Designing a nanobody against a bacterial ferredoxin

An arginine projects from a helix of the target, a bacterial ferredoxin, and meets a tyrosine, a phenylalanine and an aspartate of the starting nanobody. Further along that helix lie a glutamine and a pair of alanines, and another helix adds a second arginine to the site.

Target sequence: MRCHDKHVLMCTGPRCTENGATAEEMFRLLGQAIDACDGLRAKRTRTHCFAVCKQGPIMAVYPDGVWYRNVDATAIRRIVSEHLSGGCPVEPLVFHRLGVGDIEPEAAS

Starting nanobody, the binder: QVQLQESGGGLVQAGGSLRLSCAASGNISSFINDGWYRQAPGKEREFVAAINNKGRTDYADSVKGRFTISRDNAKNTVYLQMNSLKPEDTAVYYCASDFPEYWGQGTQVTVSS

In silico complex, binder last:
């Protein structure tokens, strides 16, 4: 297994989006975006359920412990560039942090 | 402004081949994900194939082994080589770029039995 600094887990199960199809497409885009980014050492993993049954696709980033909801194509671009590469979580989509708990997402700005 | 132009569609018999081209023009300084999508009558648009700036490819399971995506960087052109075509491949094929942000107008592919 290659060395990596971030581990990204994404639910592609049928309960997170309608039949999981949207989440599978976003997982595919995530892979292309990670590979396209020079120097980014991130591993992505599918899961079939985080037991979070609302506002999918759901993605978790470790070791940061940052959890995202409503992960669409725009979110994938921002998460890869701003968070995975840039170290700055995409705050409007964050709904949970390890050690803190649930968070009200920031209003769009 | 980026413009994408598909070409190469048409009518072909089952088992035949076509090559689609997608030429990009305008300000394309950093495209990192180019792809093909298709939409058959009465169905939602579906993913077909993608290639990133490093040459990594993705394919839908339904076309894997039959279709090949490639890129000619000198011509800013992405190709979809479609072999062993089936009637189920009949659709309007769309070129798309950059997650995708940009879309072409589509080219019709019709596969007859």

All structures and changes in binding described here are computed, and none is measured. Numbering runs sequentially along each chain and follows no antibody scheme. Each round alters the best design so far, called the reference, within its binding loops (CDR1, CDR2 and CDR3).

Round 1 pairs Asn53Arg with Arg56Tyr in CDR2, which is predicted to be about neutral for binding relative to the starting design. Arg53 rests against target Ala36, as the asparagine does, and adds a hydrogen bond to its backbone. Tyr56 keeps the contact with target Asp35, spreads over Gly31 and Gln32, and bonds to Gln32 through its own backbone. Binder Asn52 and Asp58 each give up some contact with Gln32, perhaps offsetting the gains. Neither substitution is kept.

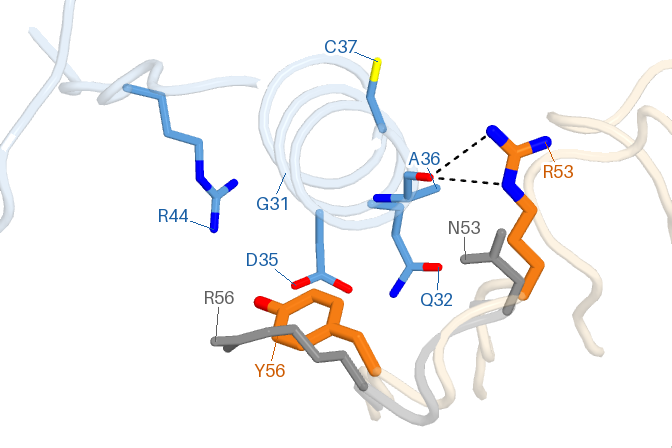
Asn53Arg and Arg56Tyr near target Gly31, Gln32, Asp35 and Ala36, with old side chains gray, new ones orange and target residues blue. Throughout, dashed lines are the polar contacts of just the one model drawn; some don't hold up in repeat predictions, and the text doesn't count them.

In round 2, what Phe99Ser produces is weaker predicted binding. This CDR3 phenylalanine lies against target Ala33, Ile76 and Arg77, bridging the two helices. The variant cannot be placed reliably on the target, but a small polar serine probably leaves this largely nonpolar patch uncovered. Phe99 stays.

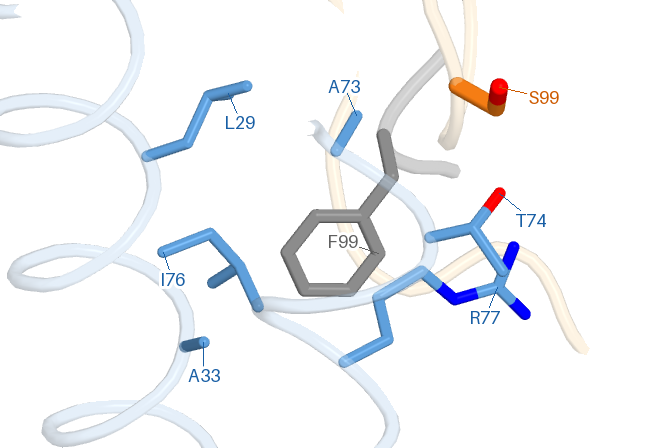
Phe99Ser among target Leu29, Ala33, Ile76 and Arg77.

Round 3 introduces Ile51Asn and Asp58His, and computed affinity falls far below the reference. Binder Ile51 only grazes target Gln32, whereas Asp58 hydrogen-bonds to it and forms a salt bridge with target Arg28. Losing the negative charge is a plausible cause, although a polar residue at 51 could also disturb the nanobody's fold. No dependable model of the complex settles the matter, and the pair is dropped.

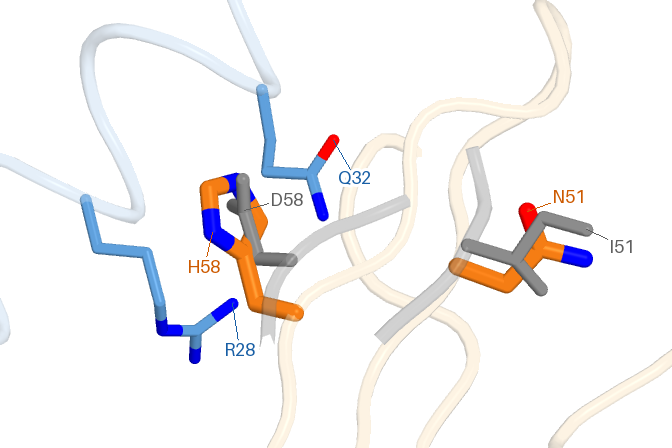
Ile51Asn and Asp58His beside target Arg28 and Gln32.

Asp58Trp with Asp98Glu, in round 4, is expected to be strongly detrimental to binding. Tryptophan puts a bulky neutral ring where an acid faces target Arg28. In CDR3, Asp98 holds target Arg77 by a salt bridge and a backbone hydrogen bond, and glutamate preserves the charge at greater length. Chemistry makes position 58 the likelier culprit, but the variant's placement is uncertain and the effects cannot be separated. The reference stands.

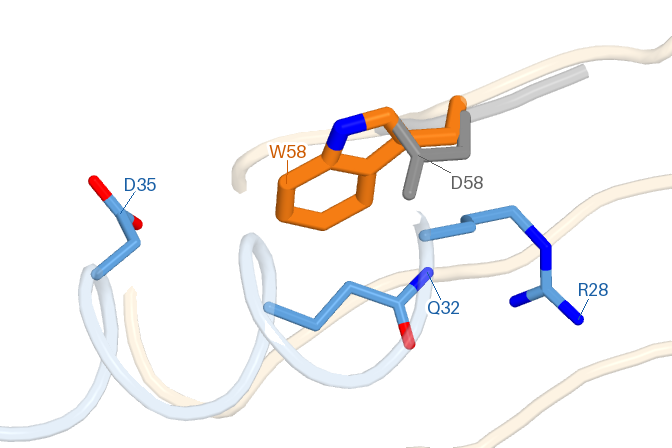
Asp58Trp with target Arg28, Gln32 and Asp35.

In round 5, Asn52Asp and Lys54Tyr produce much weaker predicted binding. Binder Asn52 hydrogen-bonds to target Gln32 and Asp35, while Lys54 lies on Ala36 and pairs with Asp38. The substitutions add a negative charge and remove a positive one beside these target acids. Unfavorable electrostatics is a reasonable inference, though no trustworthy bound structure emerges, and both are discarded.

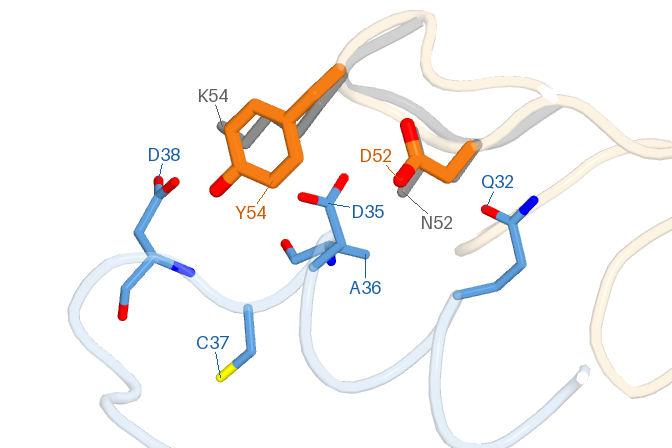
Asn52Asp and Lys54Tyr, overlaid on the reference's pose, near target Gln32, Asp35, Ala36 and Asp38.

Round 6 brings Asp58Glu and Glu101Arg, and affinity in silico is on par with the reference. Glu58 retains the salt bridge to target Arg28 and the hydrogen bond to Gln32, suggesting that either acid fits here. In CDR3, Arg101 trades a salt bridge with target Arg77 for packing against it, despite their like charges. Neither change is carried forward.

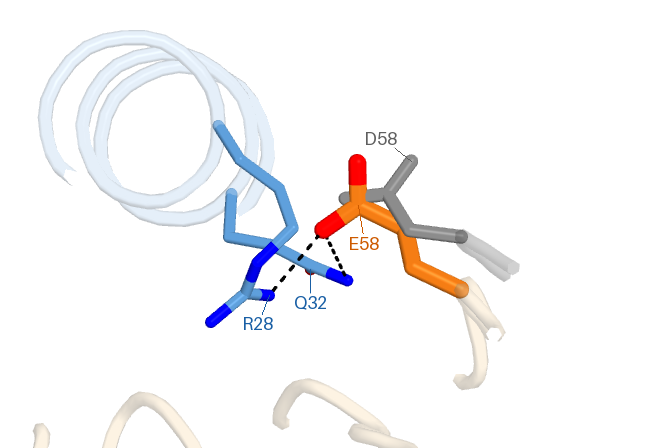
Asp58Glu next to target Arg28 and Gln32.

Ala50Gln, alone in round 7, is predicted to be roughly neutral for binding. This CDR2 alanine scarcely reaches target Arg28 and Gln32, while glutamine is long enough to hydrogen-bond to Arg28. Elsewhere, binder Asn33 gains a hydrogen bond to Gln32 and Asn52 loses one. A new bond need not bring a net gain, since polar groups must shed water to form it. The starting design remains the reference.

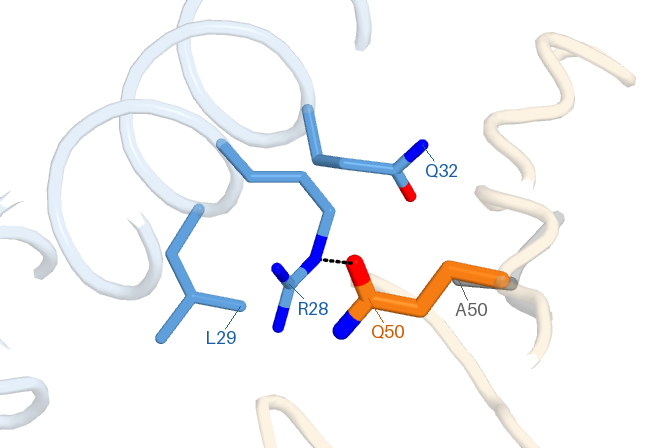
Ala50Gln facing target Arg28, Leu29 and Gln32.

In round 8, what Ala50Asp and Asn53Ile produce is tighter predicted binding. Asp50 forms a salt bridge with target Arg28 and both touches and hydrogen-bonds to Gln32, while binder Asp58 loses its bond to that glutamine. Ile53 maintains the contact with target Ala36 using a nonpolar side chain. A second acid beside Arg28 is an attractive explanation, given the neutral result with glutamine, but Ile53 may contribute too. This variant becomes the reference.

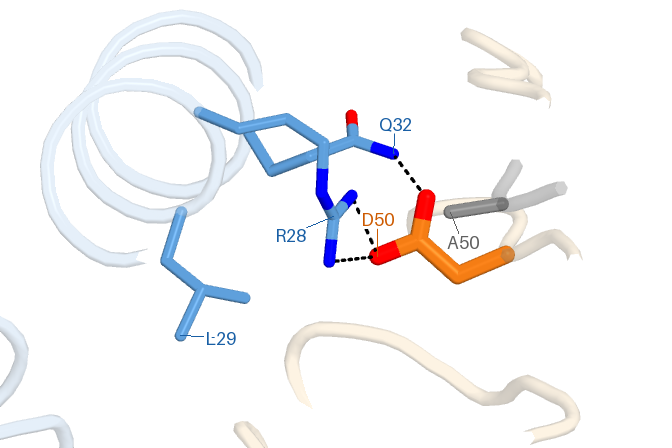
Ala50Asp facing target Arg28, Leu29 and Gln32.

Round 9 makes Pro100Gln and Glu101Arg in CDR3, and computed affinity improves over the reference. Proline has no consistent contact with the target, whereas Gln100 hydrogen-bonds to target Glu25 and leans on Ala73. Glu101 hardly engages target Arg77 in this reference, so little may be lost by replacing it, although Arg101 brings a like charge close. Contacts also shift elsewhere, with binder Tyr37 losing its bond to Arg28 and Asn33 gaining one to Gln32. Gln100 seems the likelier source of the gain but is not tested alone. Both substitutions are kept.

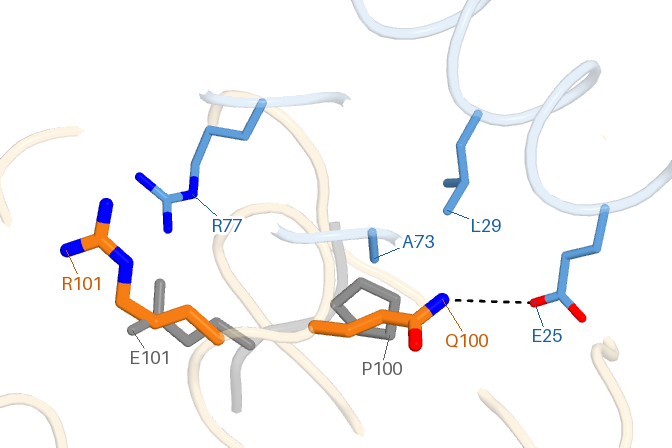
Pro100Gln and Glu101Arg with target Glu25, Leu29, Ala73 and Arg77.

Ile53Val with Lys54Phe, in round 10, is expected to be very harmful to binding. Both original residues touch target Ala36, and Lys54 also makes the salt bridge to Asp38. Valine is a modest trim, while phenylalanine removes the charge, so the lysine is probably the greater loss. The variant has no reliable bound arrangement and is set aside.

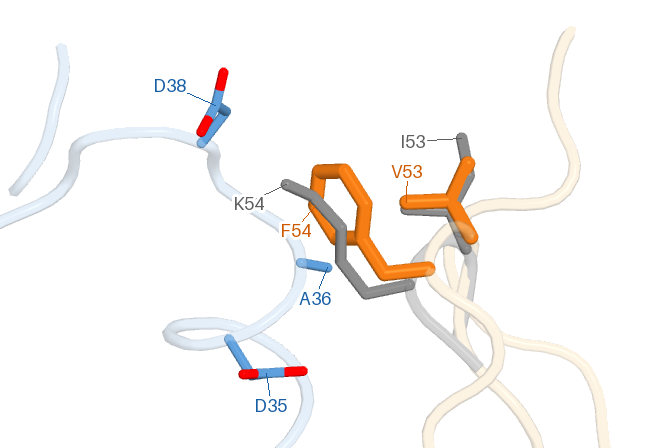
Ile53Val and Lys54Phe near target Asp35, Ala36 and Asp38.

In round 11, Asp58Gly and Arg101Gln yield weaker modelled binding. Glycine forfeits the salt bridge and packing with target Arg28 and only brushes Gln32. Gln101 removes the like charge near target Arg77 but makes little contact. Any relief there appears too small to repay the loss at 58, even with binder Asp50 present. The reference is unchanged.

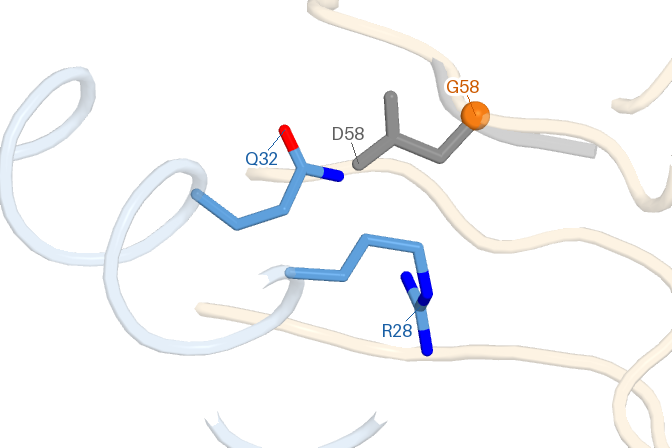
Asp58Gly beside target Arg28 and Gln32.

Round 12 tests Asn33Arg in CDR1, and affinity in silico declines sharply. In the reference, Asn33 hydrogen-bonds to target Gln32. Arginine may be too long for the space around that glutamine, which CDR2 already surrounds, but without a credible bound structure this remains conjecture. Asn33 is retained.

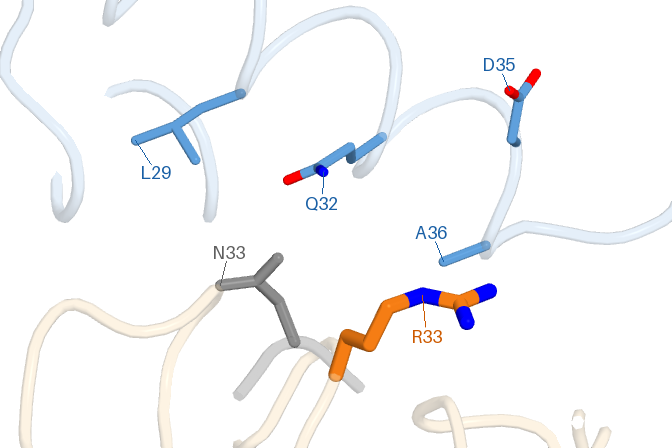
Asn33Arg among target Leu29, Gln32, Asp35 and Ala36.

Phe99Leu, in round 13, is predicted to be beneficial for binding. In this reference, phenylalanine touches target Ala33 and Arg77; leucine keeps both and also reaches Leu29 and Ile76. Binder Ile32 settles against target Ala33 and Tyr37 regains its bond to Arg28, although Asn33 and Asn52 lose some contact. Taken with the serine result, this suggests that the patch needs a sizeable nonpolar side chain and accommodates a branched one better than a flat ring. Leu99 joins the reference.

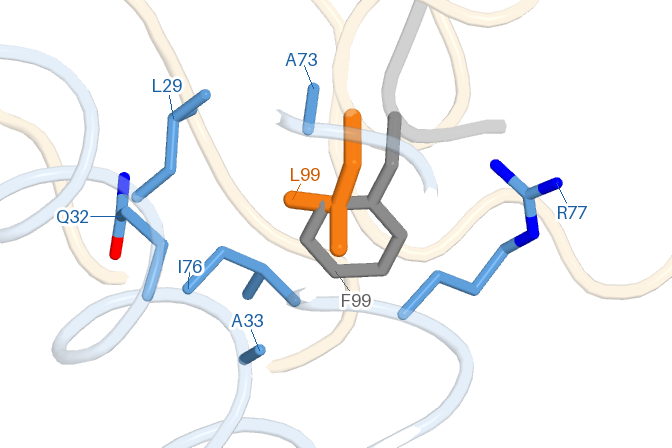
Phe99Leu among target Leu29, Ala33, Ile76 and Arg77.

In round 14, what Asp50Leu and Lys54Ile produce is far weaker predicted binding. Neither hydrocarbon side chain can replace the salt bridge it removes, from Asp50 to target Arg28 or from Lys54 to target Asp38. Those losses probably explain the result, although the variant's position on the target is unresolved. The pair is rejected.

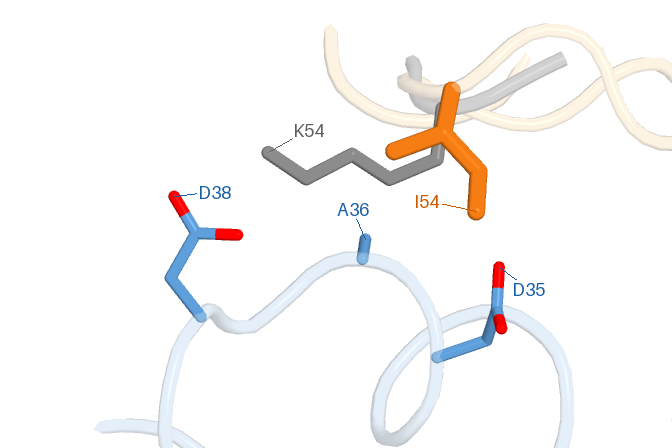
Lys54Ile, overlaid on the reference's pose, near target Asp35, Ala36 and Asp38.

Round 15 combines Asp50Tyr with Thr57Ile, and computed affinity drops steeply. Tyr50 still lies against target Gln32 but lacks both the hydrogen bond to it and the salt bridge to Arg28. The nanobody shifts on the target, and its Tyr37 also lets go of Arg28. Position 57 has little or no target contact before or after, which points toward position 50 without proving it responsible. Neither substitution is adopted.

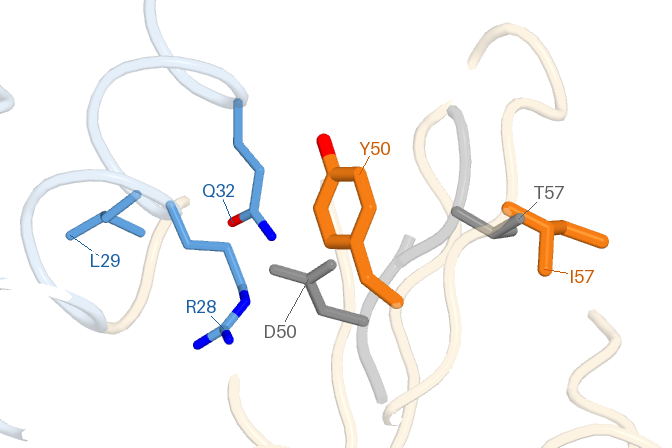
Asp50Tyr and Thr57Ile with target Arg28, Leu29 and Gln32.

Arg56Met with Asp58Leu, in round 16, is expected to be detrimental to binding. Met56 preserves packing against target Gln32 and Asp35 and removes a like charge near Arg44, but loses the arginine's side-chain hydrogen bonds to Gln32 and the Gly31 backbone. Leu58 touches target Arg28 and Gln32 with no salt bridge. Packing alone seems a poor replacement for these polar interactions, and the reference stays as it is.

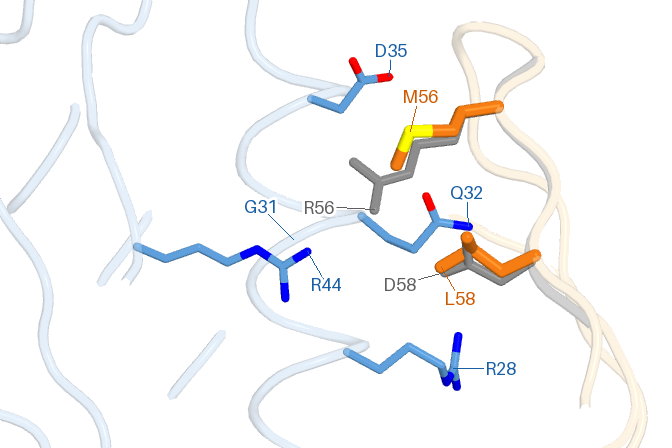
Arg56Met and Asp58Leu near target Arg28, Gly31, Gln32, Asp35 and Arg44.

The best design overall comes from round 13 and carries Ala50Asp, Asn53Ile, Phe99Leu, Pro100Gln and Glu101Arg. It is predicted to bind far better than the starting nanobody, and its interface is modelled with confidence.

Final sequence: QVQLQESGGGLVQAGGSLRLSCAASGNISSFINDGWYRQAPGKEREFVADINIKGRTDYADSVKGRFTISRDNAKNTVYLQMNSLKPEDTAVYYCASDLQRYWGQGTQVTVSS

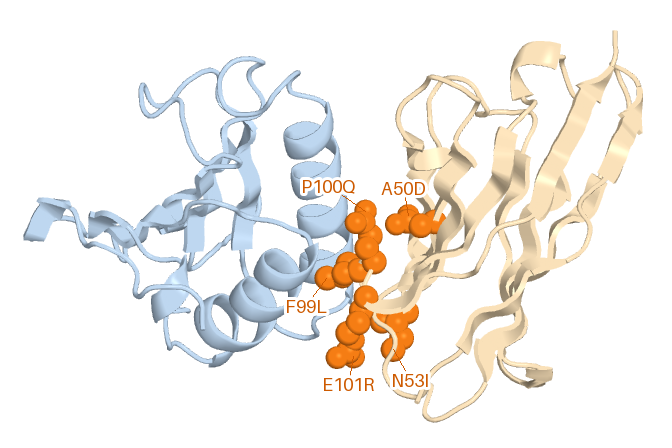
The whole final complex, with the target pale blue, the binder pale orange and side chains that differ from the start as orange spheres.

Against this target, the predictions favor a binder that matches the charges along the first helix. Target Arg28 is best met by acids at binder positions 50 and 58, supported by framework Tyr37 and Phe47, which also contact Glu25. Toward target Asp35 and Asp38, the favored residues are a neutral Asn52 and a positive Lys54. Between these regions, target Gln32 makes hydrogen bonds with binder Asp50, Asn52 and Arg56. Most of these preferences are inferred from paired substitutions or from contacts alone.

For the nonpolar patch between the helices, the predictions favor leucine at binder position 99, the only gain traced to a single substitution. Ile53 covers target Ala36, and Gln100 ends up against Leu29 and Ala73, while position 101 appears to tolerate either charge. The changes to avoid, on this computed evidence, are a small polar residue at 99, arginine at 33, bulky uncharged replacements for Asp50, loss of the acid at 58, and hydrophobic or aromatic replacements for Lys54.